Target: dTDP-4-dehydrorhamnose 3,5-epimerase, from Bacteria.

Target sequence: MPSPLRKRNFMKFIELPLQGAYLIEPDPSFDERGYFARTFCRDEFKAKGLVFEFIQMSTSFNEHKGQIRGMHFQKPPHLETKLVRCTKGALYDIIQDIREESKTFGKYAVIKLSQKNRRMLYIPKGFAHGFKTLEDSTEVFYMMDEIYDPGSAASTAENLESFFECRFKEYIFPTLKALV

Starting binder sequence: GVMEKLKKIMKVFLKMRKKEIDEMLKNGTIIKKEYEEEMEEVKEVEEEFLKRIEEAGDDVEKQKIVFADSLLKLYNPDYNKEFKKEILEILKKL

Predicted structure:
Amino acid sequence: MPSPLRKRNFMKFIELPLQGAYLIEPDPSFDERGYFARTFCRDEFKAKGLVFEFIQMSTSFNEHKGQIRGMHFQKPPHLETKLVRCTKGALYDIIQDIREESKTFGKYAVIKLSQKNRRMLYIPKGFAHGFKTLEDSTEVFYMMDEIYDPGSAASTAENLESFFECRFKEYIFPTLKALV
Amino acid sequence: GVMEKLKKIMKVFLKMRKKEIDEMLKNGTIIKKEYEEEMEEVKEVEEEFLKRIEEAGDDVEKQKIVFADSLLKLYNPDYNKEFKKEILEILKKL
């Protein structure tokens, strides 16, 4: 429970270079036992012009470091907005703008989400979403403004593993061999 | 000796990683806050590397292990213990 004498803490909303996507940072209240942090506020989201009525919430638990999920989205009529946070462990979250009319169509953003940094990622309609876990036992919590529909589920062709890891085989090892 | 050569090689990789992070910011892949965190991590890897390789003293095998651990941390590969073995195999030429 937050102290009644503490000033109201507002979440920080940072728009990403991909228009309409936001990094959201809670403002926790700490004491020696831990912390309290608001992770959603209808009024704050509404004031920012964001979706503020989420209808489905889900948890994804990932046993092992290095597990990759995505890049996922839903097709019309089940386009979805997501609010994503990491409740245990850590991950790199990646989003891709797939809005054909967008000036950033095809561009990516990468955000580290973790239990420790408490960051959240707001992903508007028209984005593909994926992640790579950075710790064992990583838990991801989702809020969505649309129901999951298996018939609308889709993926991009993008290979996330190459996005994060290609450097060792193609660049680091050859460079090291040349320098020794 | 081997320690001084490893320090020189690590400096090359540190520069390469910083350039990569600069480019990710320039092309919009990461935001300024992510950029600052990545650069702080690079600084921490460099500081820890220099401390640990000096602590290895004249133990060349320990120097190579310190180098391999630092190179992996610099690029943050996960679950790929084969990369550490490959680095150490390459370093046998030293």

The structures and binding effects described here all come from a structure prediction model; none were measured, and real binding may differ.

## V12I, E20D, E34H, N76G

In terms of binding, the V12I, E20D, E34H and N76G set was predicted to be neither a gain nor a loss relative to the parent sequence. Val12 and Glu20 sit on the binder's first helix, Glu34 on its second, and Asn76 in the loop before the last helix. Ile12 stayed against target Leu179, as Val12 had. Asp20 kept the salt bridge with target Arg167 but lost the packing of the longer Glu. Glu34 had paired with target Arg119 and hydrogen-bonded to the backbone of Lys112. His34 gave up both, settling against Tyr92, Val110 and Ile111 with a hydrogen bond to the backbone of Val110. Asn76 had made only marginal contact with Leu134, and Gly76 made none that lasted. The new contacts of His34 may have offset the lost charge pairing. The parent was kept.

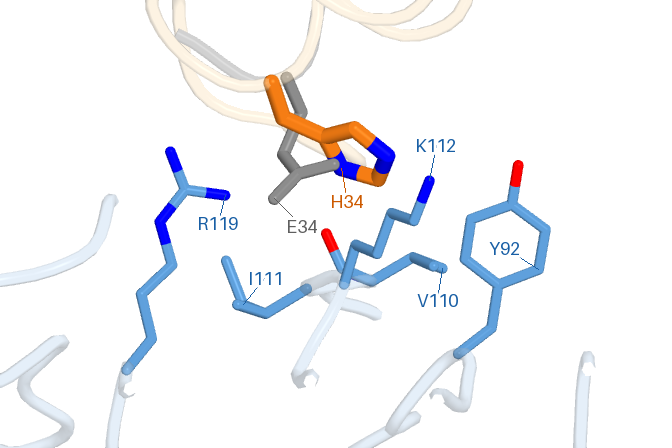
Close-up of E34H, with the old side chain in gray, the new one in orange, and target residues Tyr92, Val110, Ile111, Lys112 and Arg119 in blue. Dashes in these pictures mark polar contacts in a single prediction; the text follows the consensus of the predictions, so the two can differ.

## F67L, L71Y, E86F, I90R

For the F67L, L71Y, E86F, I90R variant, we'd expect binding to be on par with the parent sequence's. Positions 67 and 71 are on helix 3, 86 and 90 on helix 4. Phe67 had rested on target Leu176, a contact Leu67 did not hold. Ile90 had covered Phe173, Leu176, Lys177 and Val180; Arg90 kept only Phe173. In the other direction, Tyr71 added Phe168 to the existing contact with Ile172, and Phe86 reached Phe168 as well as Phe173. The binder also shifted: Met24 met target Tyr92 and the backbone of Gly28 hydrogen-bonded to Arg119, while Thr29 lost its backbone pairing with Val110 and Ile31 left Leu16 and Pro17. Added aromatic contact around Phe168 may have balanced the hydrophobic contact lost at position 90. None of the four was carried forward.

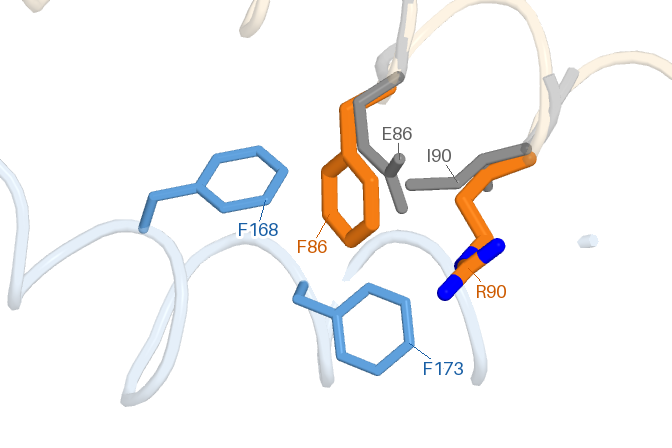
Close-up of I90R and E86F beside target residues Phe168 and Phe173, with the old binder laid onto the new pose.

## F83Y

The interface with the target after F83Y was predicted to be plausibly as stable as before. Phe83, on helix 4, lay against target Phe168 and Phe173, and Tyr83 touched the same two residues. Tyrosine keeps the aromatic ring and adds a hydroxyl, which is probably why the contacts hardly changed; no new hydrogen bond appeared. The parent still had Phe83 going into the next variant.

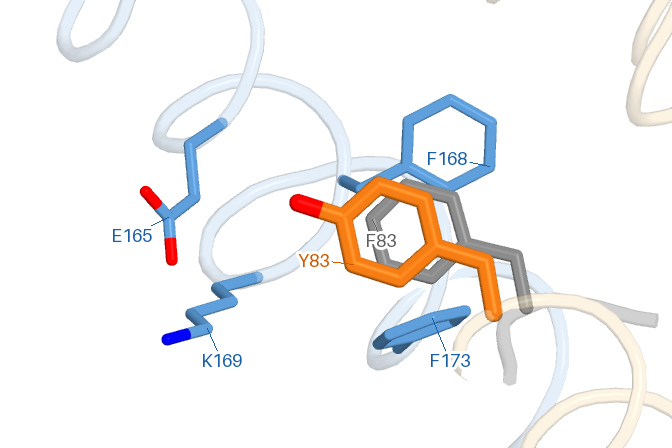
Close-up of F83Y with target residues Glu165, Phe168, Lys169 and Phe173.

## I9Y, F13W, E37Y, Y79N

The sequence containing I9Y, F13W, E37Y and Y79N was predicted to have bound the target more loosely than the parent. In the parent, Ile9 covered target Leu179 and Val180, and Phe13, one turn further along helix 1, covered Ile172, Thr175 and Leu176. Glu37 on helix 2 formed a salt bridge with Arg119, which an uncharged Tyr cannot replace. Tyr79 had no lasting contact. The model did not place this variant reliably, so its new contacts cannot be read. The bulkier aromatics at 9 and 13 may have been hard to fit against the target helix, but the four substitutions were not separated. The parent remained unchanged.

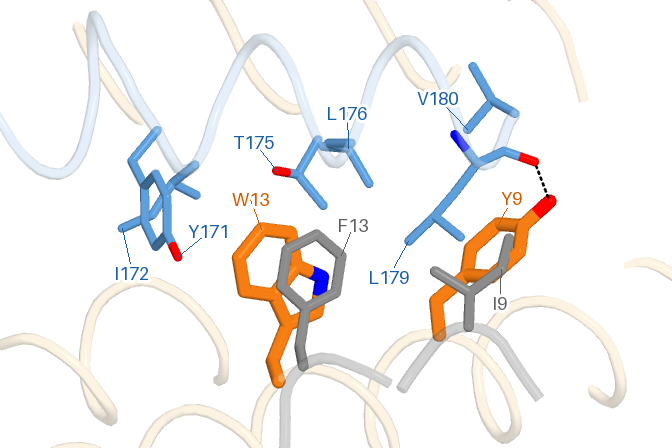
Close-up of F13W and I9Y with target residues Tyr171, Ile172, Thr175, Leu176, Leu179 and Val180.

## F13I

The effect of F13I on binding, judged against the parent sequence, was predicted to be neutral. Phe13 had touched target Ile172, Thr175 and Leu176, whereas the smaller Ile13 kept no steady contact with any of them. Elsewhere, Leu71 of the binder gained contact with target Phe168. The surrounding hydrophobic contacts were perhaps enough to make up for the missing ring. Phe13 stayed in the parent.

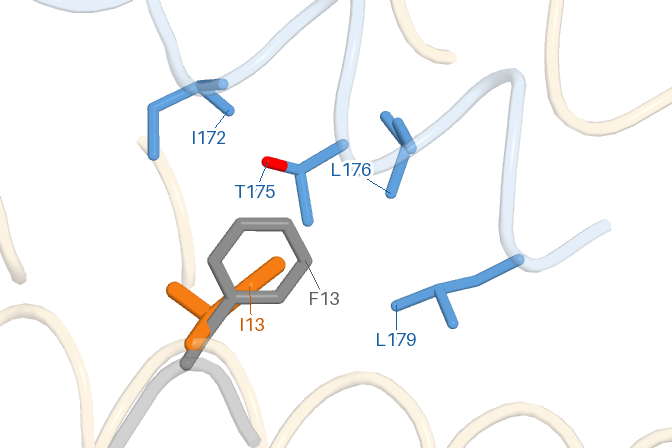
Close-up of F13I with target residues Ile172, Thr175, Leu176 and Leu179.

## K5R, F13R, E38R, F67H

Affinity of the binder for the target following K5R, F13R, E38R and F67H, with the parent sequence as reference, was predicted to decrease greatly. Lys5 had lain along target Val180, and K5R kept its positive charge. Phe13 and Phe67 both faced hydrophobic parts of the target's C-terminal helix, sharing Leu176. Glu38 had only grazed Tyr92, and E38R reversed its charge. No reliable placement was predicted for the variant. A charged Arg at position 13 is a poor match for Ile172 and Leu176, which may have contributed, though the set does not show which substitution did the damage. The parent was retained.

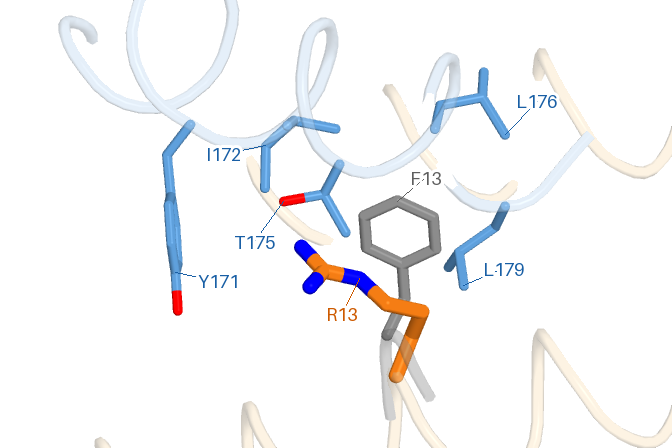
Close-up of F13R with target residues Tyr171, Ile172, Thr175, Leu176 and Leu179, with the variant laid onto the earlier design's pose.

## N80M

In terms of binding, N80M was predicted to be a large improvement over the parent sequence. Position 80 is in the loop just before helix 4, and neither Asn80 nor Met80 had a steady target contact. What changed was the pose. Met24 and Thr29 now lay against target Tyr92, and the backbone of Gly28 hydrogen-bonded to Arg119. In exchange, Thr29 lost its backbone pairing with Val110, and Ile31 lost Leu16 and Pro17. The contacts do not explain so large a gain, since the new side chain touched nothing on the target. Met80 became part of the parent from here on.

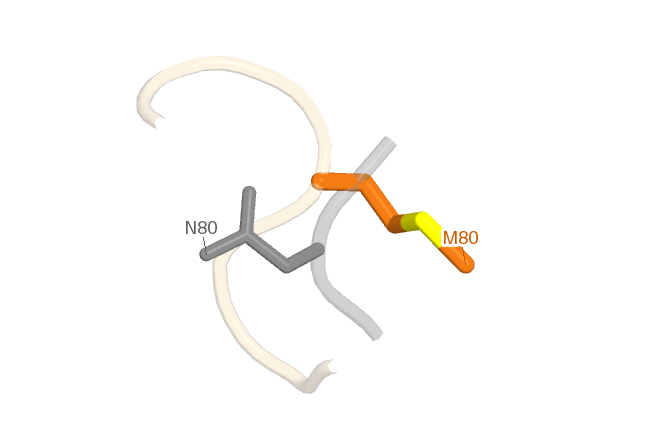
Close-up of N80M, where no target residue is close enough to be drawn.

## K5Y, F13Q, F67L, I90Y

For the K5Y, F13Q, F67L, I90Y variant, we'd expect binding to be weaker than the parent sequence's. Tyr5 moved from target Val180 to Leu179. Gln13 kept Ile172 and gained hydrogen bonds to Thr175 and to the backbone of Tyr171, but no longer covered Leu176. Leu67 again lost Leu176, and Tyr90 held Phe173, Leu176 and Lys177 but not Val180. Ile9 left Val180 too, moving to Leu176. Lost hydrophobic cover at Val180, the end of the target chain, may have outweighed the new polar contacts. The parent, with Met80, was kept.

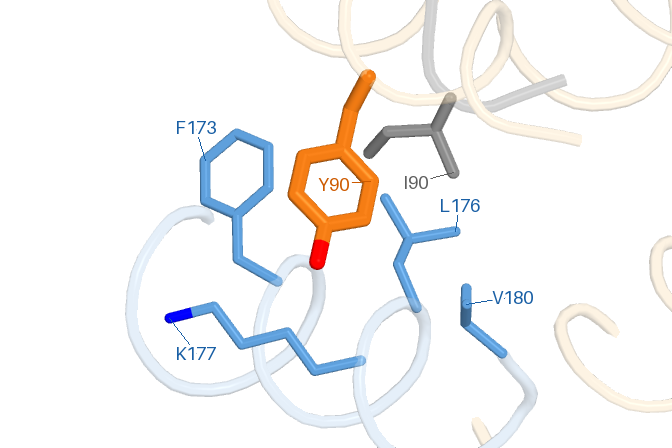
Close-up of I90Y with target residues Phe173, Leu176, Lys177 and Val180.

## F83Y, with Met80 present

The interface with the target after F83Y, now made alongside Met80, was predicted to be plausibly far less stable. Tyr83 still lay against target Phe168 and Phe173, exactly as Phe83 had. The pose, however, moved: Met24 left Tyr92, Gly28 lost its hydrogen bond to Arg119, and Glu20 no longer packed against Arg167. Thr29 regained its backbone pairing with Val110, and Lys33 regained its salt bridge with Glu25. The local contacts give no reason for a drop of this size; the same substitution had been neutral when residue 80 was Asn. Phe83 was kept.

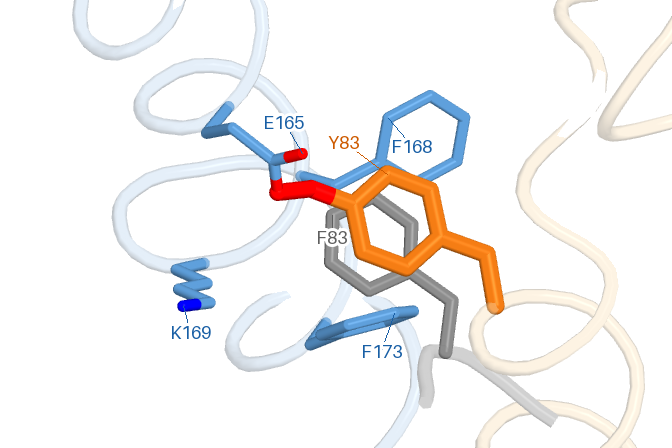
Close-up of F83Y, made with Met80 present, with target residues Glu165, Phe168, Lys169 and Phe173.

## K81E

The sequence containing K81E was predicted to have bound the target far more loosely than the parent. Residue 81 opens helix 4, and neither Lys81 nor Glu81 had a steady target contact. The pose shifted again: Met24 and Thr29 left target Tyr92 and Gly28 lost Arg119, while Glu41 formed a salt bridge with Lys112 and Asn76 met Phe168. The substitution reverses a charge, but the contacts do not show why that mattered so much. Lys81 stayed in the parent.

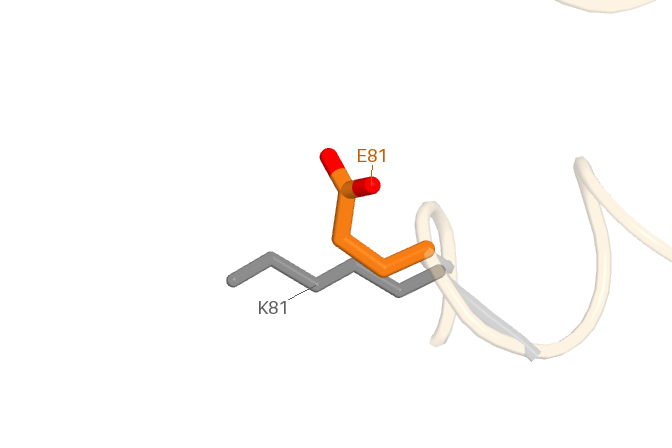
Close-up of K81E, with the old binder laid onto the new pose and no target residue close enough to be drawn.

## L94W

The effect of L94W on binding, judged against the parent sequence, was predicted to be a reduction. Leu94 is the binder's last residue and rested on target Val180. Trp94 did so too, but Lys5 and Ile9 both lost their contact with Val180, and Thr29 lost Tyr92. The larger Trp may have crowded its neighbors away from Val180. Leu94 was retained.

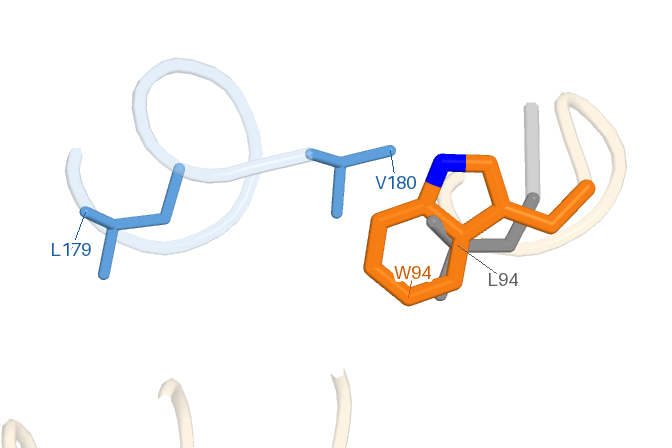
Close-up of L94W with target residues Leu179 and Val180, with the old binder laid onto the new pose.

## D78E

Affinity of the binder for the target following D78E, with the parent sequence as reference, was predicted to be maintained. Asp78, in the loop before helix 4, formed a salt bridge with target Lys132, and its backbone hydrogen-bonded to Glu165. Glu78 kept the salt bridge and lay against Gly66 and Lys132, but the backbone bond was gone. Glu20 lost its packing on Arg167, and Tyr79 its hydrogen bond to Glu161. Keeping the negative charge opposite Lys132 probably helped hold binding level. Asp78 remained in the parent.

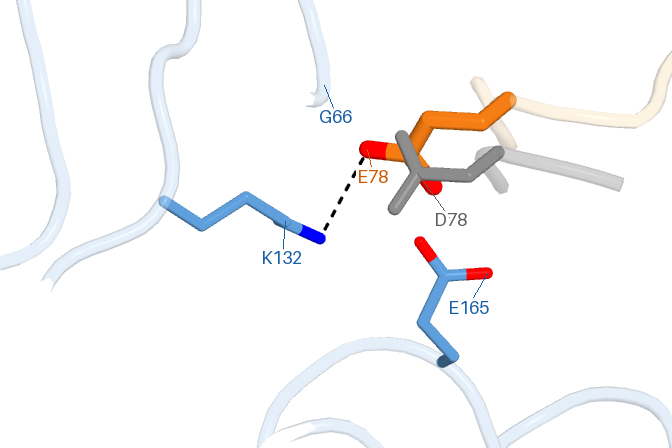
Close-up of D78E with target residues Gly66, Lys132 and Glu165.

## V12S, Y75D, I90P, L91Y

In terms of binding, the V12S, Y75D, I90P and L91Y set was predicted to be a large step backward from the parent sequence. Val12 had covered target Leu179, Tyr75 had covered Phe168 and Ile172, and Ile90 had touched Phe173, Leu176, Lys177 and Val180. Leu91 had only brushed Leu176 and Val180. The model gave no dependable placement for the variant. Proline disrupts helices, so I90P may have disturbed helix 4, but the polar substitutions at 12 and 75 came with it and the effects cannot be separated. The parent did not change.

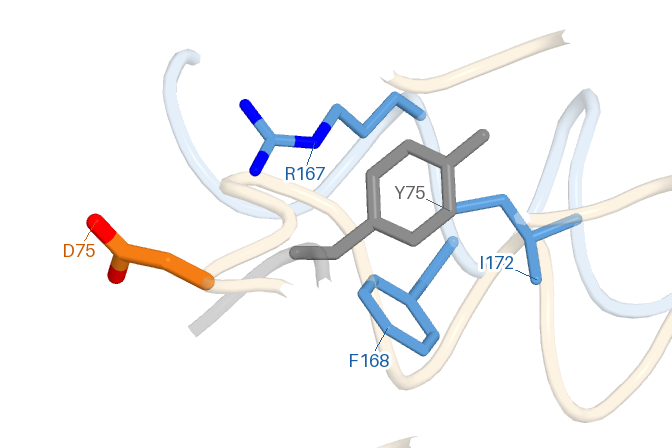
Close-up of Y75D with target residues Arg167, Phe168 and Ile172, with the variant laid onto the earlier design's pose.

## M3K, P77F, Y79G, F83E

For the M3K, P77F, Y79G, F83E variant, we'd expect binding to be weaker than the parent sequence's. Residue 3 had no steady target contact before or after. Phe77 kept target Phe168 and added Phe164. Gly79 lost both the hydrogen bond to Glu161 and the packing on Glu165 that Tyr79 had provided. Glu83 stayed near Phe168 and Phe173, where a charged group suits the aromatic surroundings less well than a ring, a likely part of the loss. The pose also moved, with Met24 and Thr29 leaving Tyr92. All four substitutions were dropped.

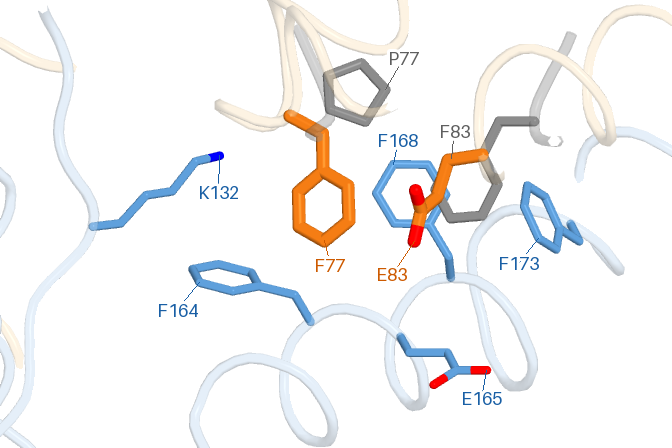
Close-up of F83E and P77F with target residues Lys132, Phe164, Glu165, Phe168 and Phe173.

## E41K, P77V, F83Y, I87L

The interface with the target after E41K, P77V, F83Y and I87L was predicted to be plausibly more stable. Residue 41 had no steady contact in the parent, and Lys41 had none either. Val77 stayed on target Phe168, as Pro77 had. Tyr83 still covered Phe168 and Phe173, and now also packed on Glu165 and hydrogen-bonded to its backbone. Leu87 moved from Leu176 to Phe173. Nearby, Tyr79 gained Gly66 and a hydrogen bond to Lys132, while Asp78 lost its salt bridge with Lys132. The new hydrogen bond of Tyr83 may have helped, but F83Y alone had been predicted to hurt this same parent, so its companions must have changed its effect. All four substitutions were carried forward.

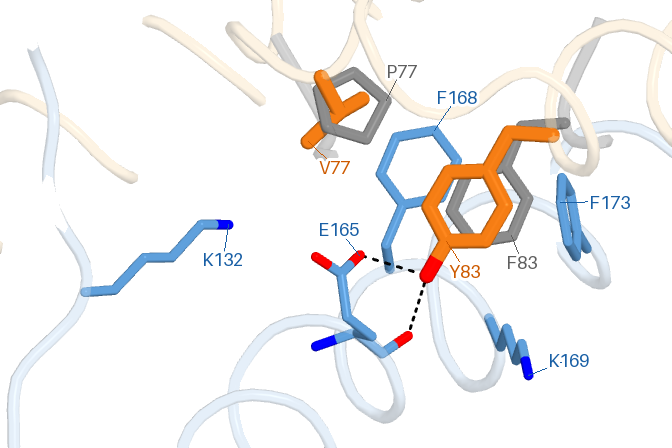
Close-up of F83Y and P77V with target residues Lys132, Glu165, Phe168, Lys169 and Phe173.

## M80R, L87I, I90L, L94Y

The sequence containing M80R, L87I, I90L and L94Y was predicted to have bound the target with unchanged tightness. Met80 had barely met target Glu165; Arg80 formed salt bridges with Glu161 and Glu165, though it also came near the positively charged Lys169. Ile87 went back from Phe173 to Leu176. Leu90 kept Leu176 and Lys177 but lost Phe173 and Val180. Tyr94 held Val180, while Lys5 lost it and Leu91 lost Leu176. The new charge pairs may have been offset by the hydrophobic contacts given up. The parent was kept.

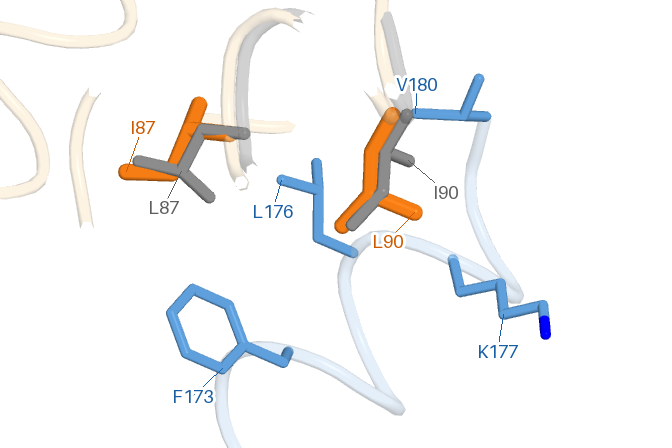
Close-up of I90L and L87I with target residues Phe173, Leu176, Lys177 and Val180.

## Final design

The best design overall was the parent carrying N80M, E41K, P77V, F83Y and I87L, predicted to bind far better than the starting sequence.

Final binder sequence: GVMEKLKKIMKVFLKMRKKEIDEMLKNGTIIKKEYEEEMEKVKEVEEEFLKRIEEAGDDVEKQKIVFADSLLKLYNVDYMKEYKKELLEILKKL

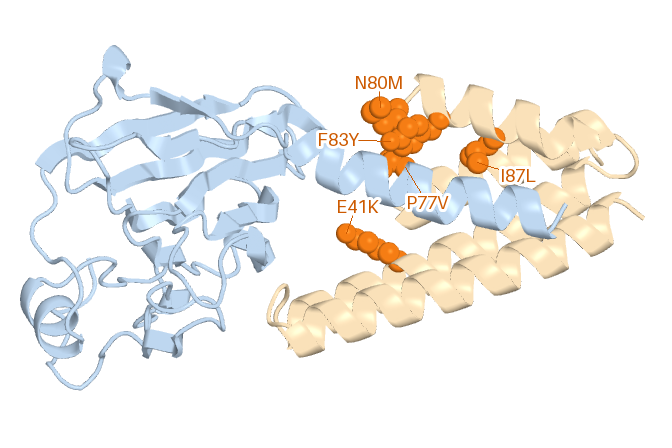
The whole final complex, with the target in pale blue, the binder in pale orange, and the side chains that differ from the start as orange spheres.

## What this target wants from a binder

The predictions favor a binder that lays a hydrophobic face along the target's C-terminal helix and tail, from Phe168 to Val180. Ile9, Val12, Phe13, Phe67, Leu71, Tyr75, Leu87, Ile90 and Leu94 carry most of it. Position 13 tolerated Ile on its own, but sets that put Trp, Gln or Arg there did worse. At position 90, sets with Leu or Arg held level, while those with Tyr or Pro lost ground. At position 94, Trp alone was harmful, so a modest side chain such as Leu looks safer beside Val180.

Around Phe168 and Phe173, position 83 favors an aromatic residue. Phe is the cautious choice; Tyr was neutral, harmful or part of a gain, depending on the rest of the sequence. The set with Glu there did worse. Tyr79 is worth keeping for its contacts near Lys132, since both sets that removed it lost predicted binding. At position 78, a negative charge that can pair with Lys132 was acceptable as either Asp or Glu, although the final design does not rely on that pair.

At the other end of the interface, Gly28, Thr29 and Glu34 supply mostly polar contacts to Tyr92, Val110, Lys112, Asn117 and Arg119. His34 was tolerated in a neutral set, so Glu34 is not clearly essential.

Residues without direct contact still matter. Met80 brought a large predicted gain and K81E a large predicted loss, each alone and each with a shift in pose. The predictions therefore advise against treating the start of helix 4 as free to vary, against placing charge or proline in the hydrophobic face without testing it singly, and against assuming that a substitution will behave the same way in a new parent.